Client: A phenylalanine on one strand of the target stands out at this site, with several binder side chains gathered around it. The target is sporulation protein YabP from Eubacteriales, possibly a single domain of it, and the binder is an 83-residue minibinder.

Target sequence: MTEEKNTNRLPHQIILDNRKNLSVSGVENIESFDDNTIILITSMGELTIRGTELHITKSNVETGELIMDGSITDLIYTERVPKKETSGKLFGRLFGA

Starting binder: MTLDEVEALAREALADYADDAEVFLAGPVSYKKYPDDDDEGEGIFYVFRFDSPESDDYVNIALFVSDDGDVLDVLAARLRYPQ

In silico complex, binder last:
Amino acid sequence: MTEEKNTNRLPHQIILDNRKNLSVSGVENIESFDDNTIILITSMGELTIRGTELHITKSNVETGELIMDGSITDLIYTERVPKKETSGKLFGRLFGA
Amino acid sequence: MTLDEVEALAREALADYADDAEVFLAGPVSYKKYPDDDDEGEGIFYVFRFDSPESDDYVNIALFVSDDGDVLDVLAARLRYPQ
Repeated sequence: MTEEKNTNRLPHQIILDNRKNLSVSGVENIESFDDNTIILITSMGELTIRGTELHITKSNVETGELIMDGSITDLIYTERVPKKETSGKLFGRLFGA
Repeated sequence: MTLDEVEALAREALADYADDAEVFLAGPVSYKKYPDDDDEGEGIFYVFRFDSPESDDYVNIALFVSDDGDVLDVLAARLRYPQ
């Protein structure tokens, strides 16, 4: 018996534990991050996370997974916005051609 | 990898990220790091904040550095203080 979803990208899921730990899948890019706000581009839209002492503890855009800690007050989805090439992951630009 | 080496990489990333990087490179810098209790092949997230001396803008550069000294991820964001 198979229950696997045949798709080209991970489904989007969030798991919020005690409003302190948040695990997110389906992450396509990290738009912005600081101690009070993390903004993610996900397969289901832009996710804005607000709180205090927020920080990312694990990030893998290739698998679409992100884990963060902090004190979370808001999780807000908005419509997908056009891509901005001035934020997010830089790894390929620094270590590639 | 020493902190000086990580900071130098963060400054290189800043220069690649922002067209007006000179203002942030000349300004104050601070950092935080996030050691993880679960360190099995993982590393340290360093987050450098580069303030502008002339505006309310700042740039965060984050580097995930493995226990072996490899840079596994580099993130950048431009933000504004809410004043």

How do they meet?

Consultant: Every structure and outcome here is computed, with binding judged from modelled interfaces rather than measured. Your phenylalanine is target Phe33, surrounded by binder Val47, Asn60, Ala62, Leu75 and Ala77. The binder's sheet also meets the target's acidic Asp34 and Asp35, its stretch from His55 to Ser59, and its C-terminal tail. This design begins as the current lead.

Client: What happens with Val74His and Arg78Asn, on the binder's fourth strand?

Consultant: That design comes out far behind in the prediction. Val74 pairs its backbone with target Leu90 and rests against Leu90 and Leu94, while Arg78 has no steady partner. The variant cannot be placed reliably on the target. A polar histidine may suit those leucines poorly, though neither swap is tested alone.

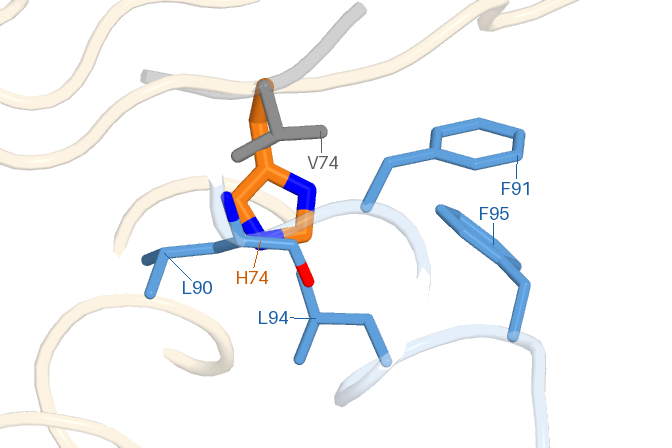
Val74His overlaid on the earlier pose near target Leu90 and Leu94, with the old side chain gray, the new one orange and target residues blue. Dashes in these pictures mark polar contacts in a single prediction; some don't hold up in repeat predictions, and the text doesn't count them.

Client: And Phe45Tyr, Ala62Lys, Leu75Val and Leu79Tyr, across the sheet?

Consultant: Far behind in the prediction, with no dependable binding position. In the current lead, Phe45 covers target Ile56, Thr57 and Ser59, Ala62 and Leu75 meet Phe33, and Leu79 lies against Asp34. Putting a long, charged lysine beside the Phe33 ring while shortening Leu75 could spoil that nonpolar packing, but any of the four might contribute.

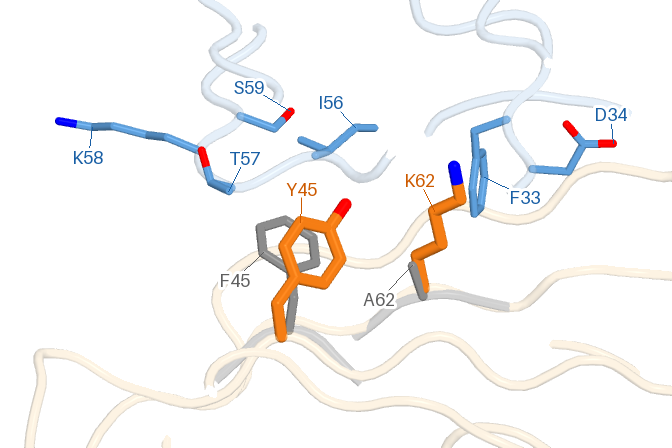
Phe45Tyr and Ala62Lys overlaid on the earlier pose, with target Phe33, Ile56, Thr57 and Ser59.

Client: How about Asp36Ala in a loop, with Leu79Phe on the fourth strand?

Consultant: The prediction puts this pair behind. Asp36 only grazes target Thr57, and Leu79 sits against target Asp34. The new contacts are uncertain. A rigid ring may fit less easily than leucine, or the loop may need its aspartate.

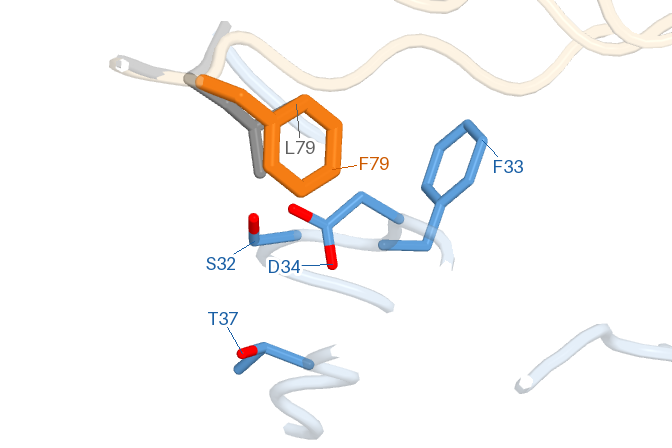
Leu79Phe overlaid on the earlier pose beside target Ser32, Phe33 and Asp34.

Client: What about Glu42Asp in a loop and Tyr58Arg on the third strand?

Consultant: They come out behind. Glu42 forms a salt bridge with target Lys58, and binder Tyr58 hydrogen-bonds to target Asp34. Aspartate keeps the charge but may lack the reach. Arginine could in principle pair with Asp34, yet the modelled complex is too uncertain to support that.

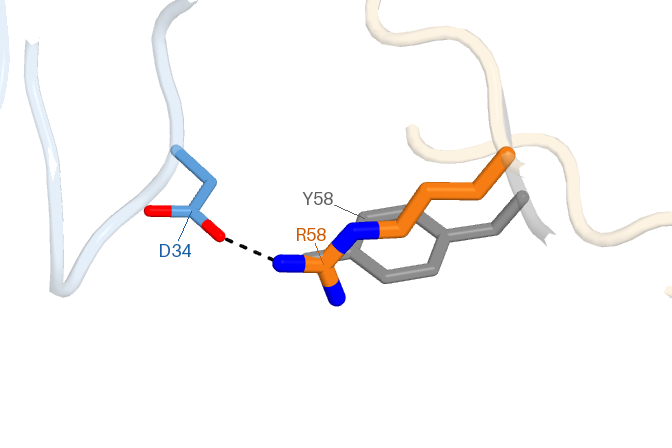
Tyr58Arg with target Asp34.

Client: Suppose the swaps are Tyr17Ser, Tyr34Gln, Phe45Thr and Leu79Tyr.

Consultant: That design falls behind in the prediction. It removes three aromatic contacts: Tyr17, on the first helix, with target Ser87 and Leu90; Tyr34, on the first strand, with His55; and Phe45 with the patch around Thr57. It also adds bulk beside target Asp34. Smaller polar replacements probably cover less surface, although no trustworthy arrangement emerges to confirm it.

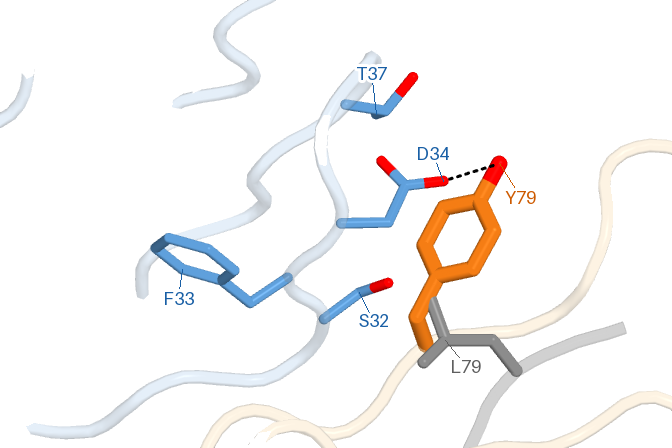
Leu79Tyr near target Ser32, Phe33 and Asp34.

Client: What does Asp38Asn do alone?

Consultant: It comes out about level, so the current lead stays. This loop position has no lasting target contact as either residue, which may be why removing its charge matters so little.

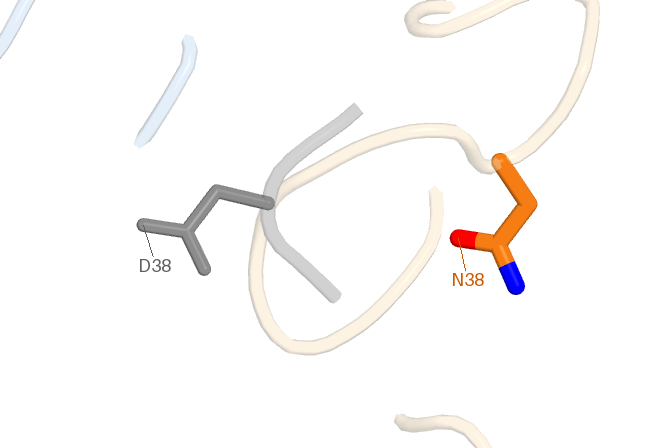
Asp38Asn, with the old binder overlaid on the new pose and no target residue close enough to draw.

Client: And Glu12Asp, Lys32Gln, Phe45Leu and Val74Thr together?

Consultant: They land far behind, and their predicted placement is unreliable. Glu12, on the helix, has no steady partner, but Lys32, on the first strand, forms a salt bridge with target Asp35 that neutral glutamine cannot keep. The other swaps remove the ring over target Thr57 and put a hydroxyl near the tail's leucines. Several losses may add up.

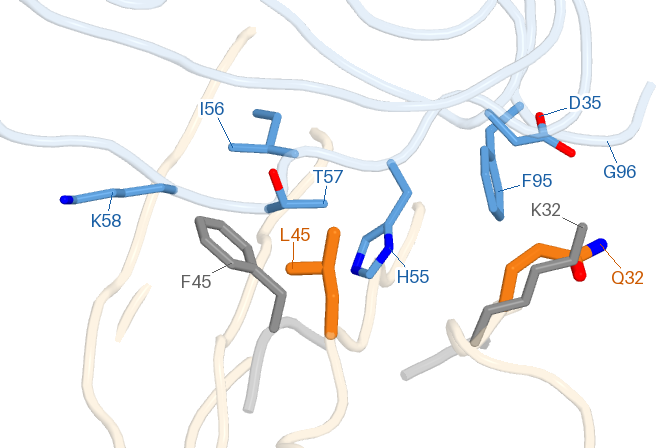
Phe45Leu and Lys32Gln with target Asp35, His55, Ile56 and Thr57.

Client: How does Asp36Phe fare by itself?

Consultant: Behind in the prediction. The loop aspartate merely brushes target Thr57, and with phenylalanine there is no convincing docked arrangement. So faint a contact does not explain the setback.

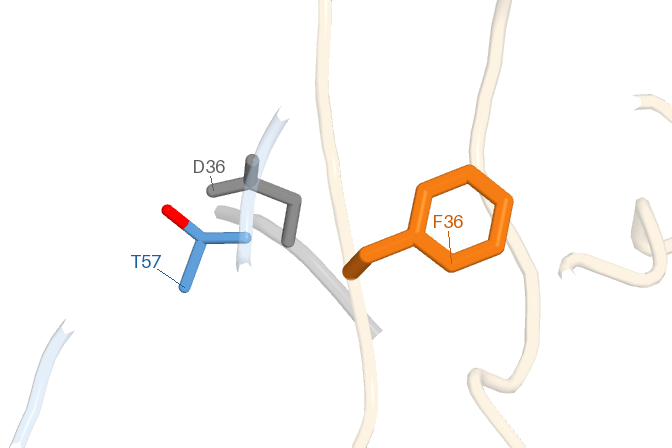
Asp36Phe beside target Thr57.

Client: What of Glu42Gln, Tyr58Arg, Leu72Trp and Leu75Ile?

Consultant: This set comes out far behind, with its contacts unresolved. It gives up the charge that pairs with target Lys58 and the hydroxyl that bonds to Asp34. On the fourth strand, it enlarges Leu72 and reshapes Leu75, which nestles against target Ile30, Phe33 and Lys89. Isoleucine branches nearer the backbone and might fit differently, but the effects cannot be separated.

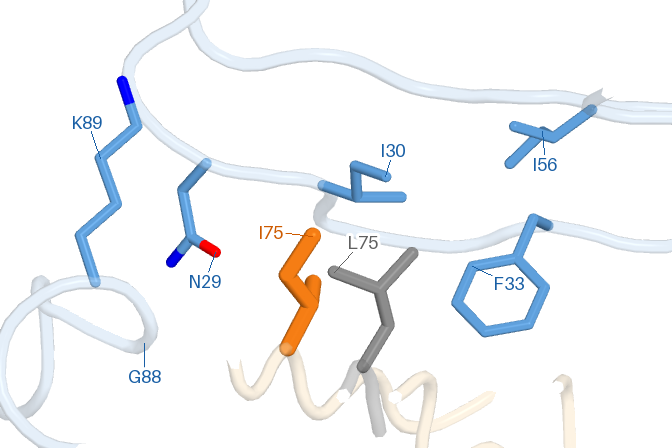
Leu75Ile among target Ile30, Phe33, Ile56 and Lys89.

Client: Take Val71Tyr in a loop and Ala76Phe on the fourth strand.

Consultant: The prediction leaves them far behind. Val71 touches target Phe95, and Ala76 makes a backbone hydrogen bond with target Gly88. Large rings might crowd that close approach to the tail, though the variant's position is too doubtful to tell.

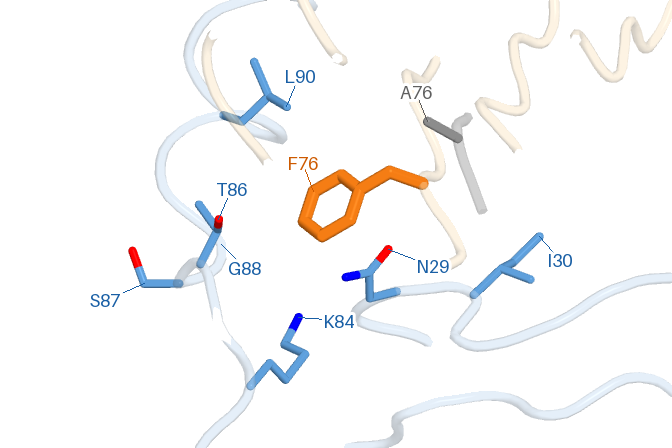
Ala76Phe with target Ile30, Ser87, Gly88 and Leu90.

Client: And Phe45Trp, Leu72Phe, Asp73Gln and Ala77Leu?

Consultant: Far behind, without a credible predicted fit. Asp73, on the fourth strand, hydrogen-bonds to target Ser59 and forms a salt bridge with Lys89, so glutamine removes a paired charge. The other three swaps add bulk. That may be awkward at Ala77, whose methyl already reaches target Ser32 and Phe33.

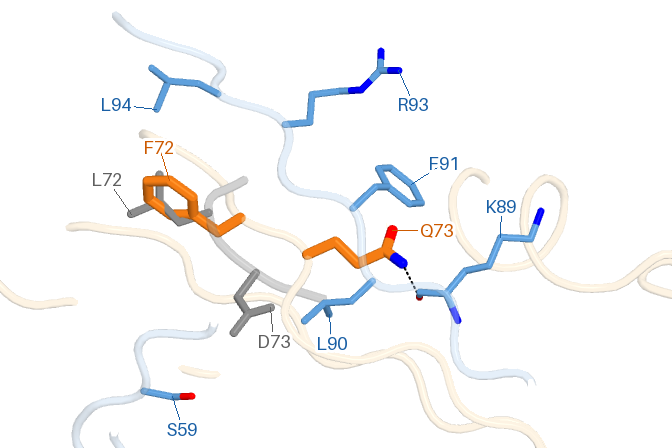
Asp73Gln and Leu72Phe near target Ser59, Lys89 and Leu90.

Client: What about just Tyr34Phe?

Consultant: It comes out ahead in the prediction and becomes the current lead. The ring lies against target His55 with or without its hydroxyl. Elsewhere, binder Asp16 gains contact with target Leu90 and a salt bridge with Arg93, and binder Phe64 meets Lys58, while binder Tyr58 loses its bond to Asp34. The benefit may come from this wider readjustment, since the local contact is unchanged.

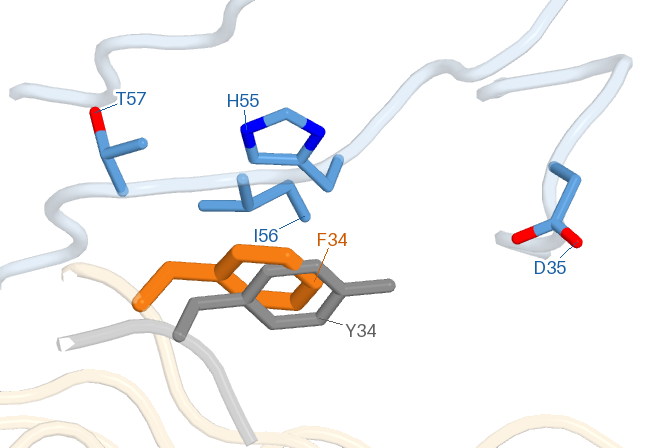
Tyr34Phe with target Asp35, His55, Ile56 and Thr57.

Client: On that background, how does Phe45Ile do?

Consultant: It drops far behind in the prediction. Phe45, on the second strand, covers target Ile56 and Thr57, and with isoleucine the binder finds no reliable seat. In this setting, the smaller side chain may leave that patch insufficiently covered.

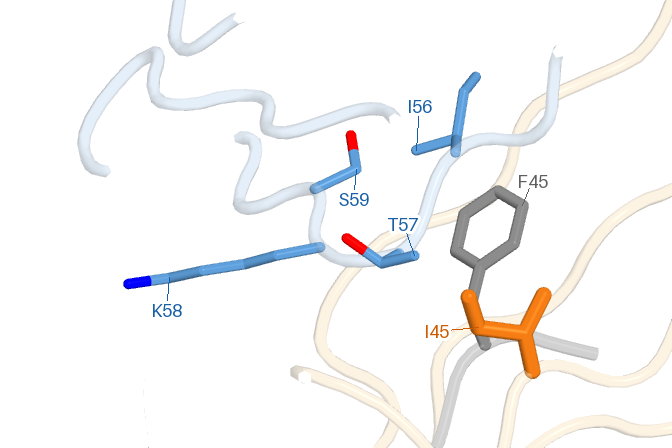
Phe45Ile overlaid on the earlier pose beside target Ile56 and Thr57.

Client: And Tyr17Glu with Glu42Thr?

Consultant: That pair comes out far behind. Tyr17 rests on target Leu90, whereas glutamate only skims Lys89 and Phe91. Thr42 loses the salt bridge to target Lys58 and finds no steady replacement. The modelled binder shifts, separating its Leu9 from target Phe95 and its Asp16 from Leu90 and Arg93. Either swap could drive the movement.

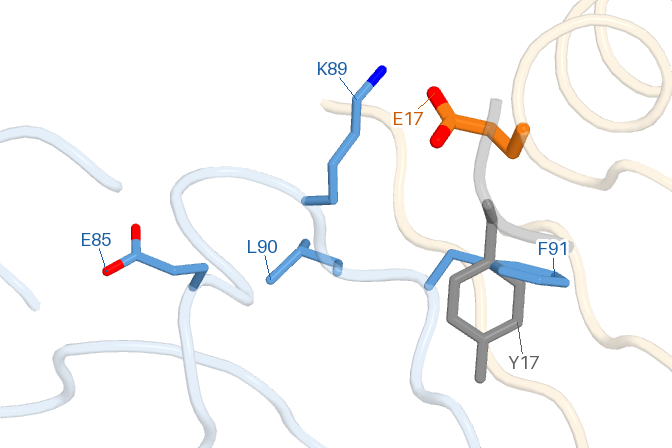
Tyr17Glu near target Lys89, Leu90 and Phe91.

Client: What follows from Phe45Asn and Asn60Arg?

Consultant: The design ends up far behind, with no clear predicted binding mode. Asn60, on the third strand, both touches target Phe33 and hydrogen-bonds to its backbone. Arginine is probably too long to reproduce that geometry, but the ring over target Ile56 and Thr57 disappears too, so the blame may be shared.

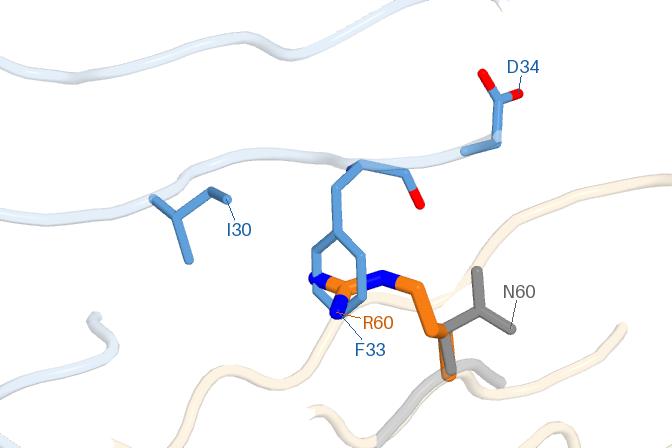
Asn60Arg overlaid on the earlier pose with target Ile30, Phe33 and Asp34.

Client: How does Asp36Phe behave with Tyr34Phe present?

Consultant: Here it comes out far behind. Asp36 has no steady target contact in the current lead, and the variant cannot be positioned with confidence, so contacts offer no explanation. Perhaps the aspartate helps shape the binder's own loop.

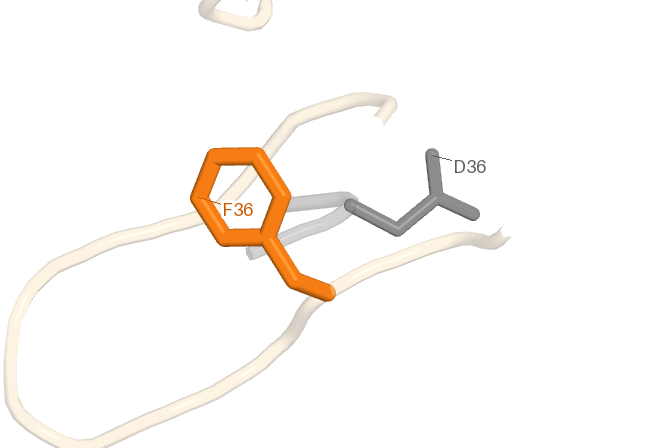
Asp36Phe, with no target residue near enough to draw.

Client: What about Phe34Tyr, Asp38Asn, Phe45Ile and Leu72Arg?

Consultant: Together they come out ahead in the prediction, and all four pass into the current lead. The restored Tyr34 meets target Glu53 as well as His55, and Asn38 still has no partner. Ile45 keeps target Thr57 but gives up Ile56. Where Leu72 pairs its backbone with target Val61, Arg72 instead hydrogen-bonds to the backbone of Thr57.

Meanwhile, binder Phe64 moves from target Lys58 onto Ile56 and Thr57, and binder Tyr58 regains its bond to Asp34. Binder Asp16 loses target Leu90, and binder Asp73 loses its bond to Ser59. Phe64 and Arg72 may compensate for the smaller residue at position 45, which would explain why Phe45Ile is tolerated here, but no single swap can claim the gain.

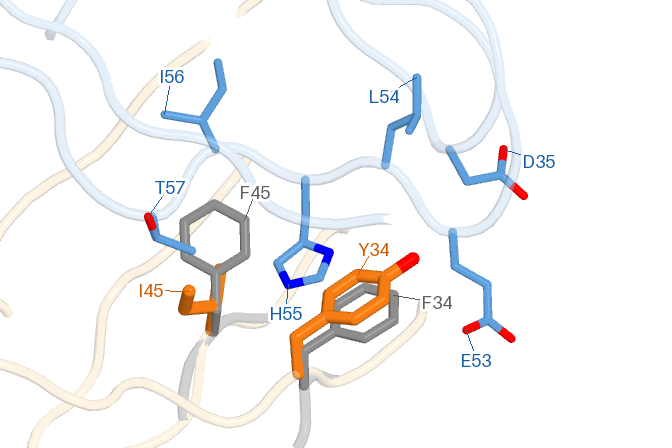
Phe34Tyr and Phe45Ile, with the old binder overlaid on the new pose, near target Glu53, His55, Ile56 and Thr57.

Client: And Asp57Glu with Phe64Tyr, both on the third strand?

Consultant: The prediction puts them ahead, and both are kept. Binder position 57 has no steady target contact before or after. Tyr64 preserves the ring's packing against target Ile56 and Thr57 and adds a hydrogen bond to the Ile56 backbone. A hydroxyl satisfying an exposed backbone group is a plausible source of the gain, although that swap is not isolated.

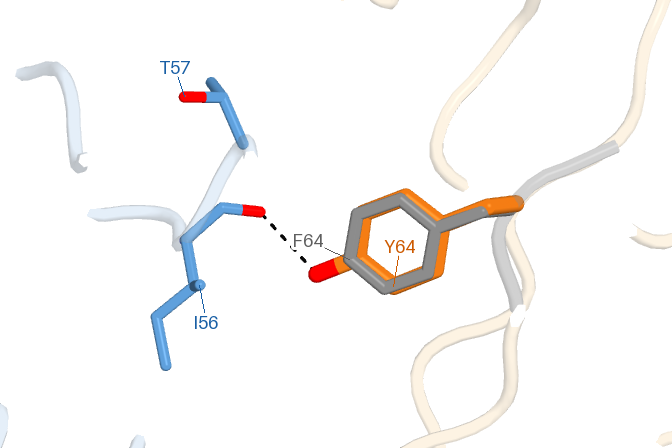
Phe64Tyr beside target Ile56 and Thr57.

Client: Which design is best overall?

Consultant: That one, which comes out far ahead of the start and has a confidently predicted interface. It carries Asp38Asn, Phe45Ile, Asp57Glu, Phe64Tyr and Leu72Arg, with position 34 back at tyrosine.

Final binder: MTLDEVEALAREALADYADDAEVFLAGPVSYKKYPDDNDEGEGIIYVFRFDSPESDEYVNIALYVSDDGDVRDVLAARLRYPQ

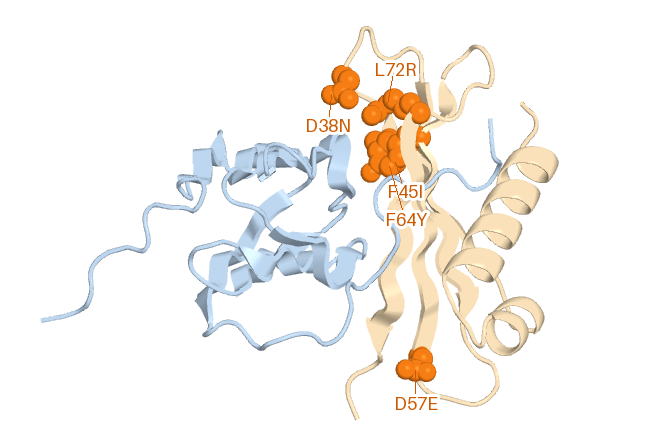
The whole final complex, with the target pale blue, the binder pale orange and side chains that differ from the start as orange spheres.

Client: So what does this target want from a binder?

Consultant: The predictions favor a sheet that holds two patches. Around target Phe33, they favor small Ala62 and Ala77, aliphatic Leu75 and Leu79, and Asn60 bonding to the backbone. Along target Ile56 and Thr57, they favor packing combined with backbone hydrogen bonds, supplied by Ile45, Tyr64 and Arg72. At the rim, they favor a ring at binder position 34 against His55, Lys32 pairing with Asp35 and Glu53, and Tyr58 bonding to Asp34. The early tail contacts are not among the final design's main ones.

Designs that add bulk or charge around target Phe33, put rings at binder position 79 or replace Glu42 come out behind, though always with several swaps at once. The predictions also favor keeping binder Asp36, and shrinking Phe45 only when neighboring residues can take over its share of the target strand.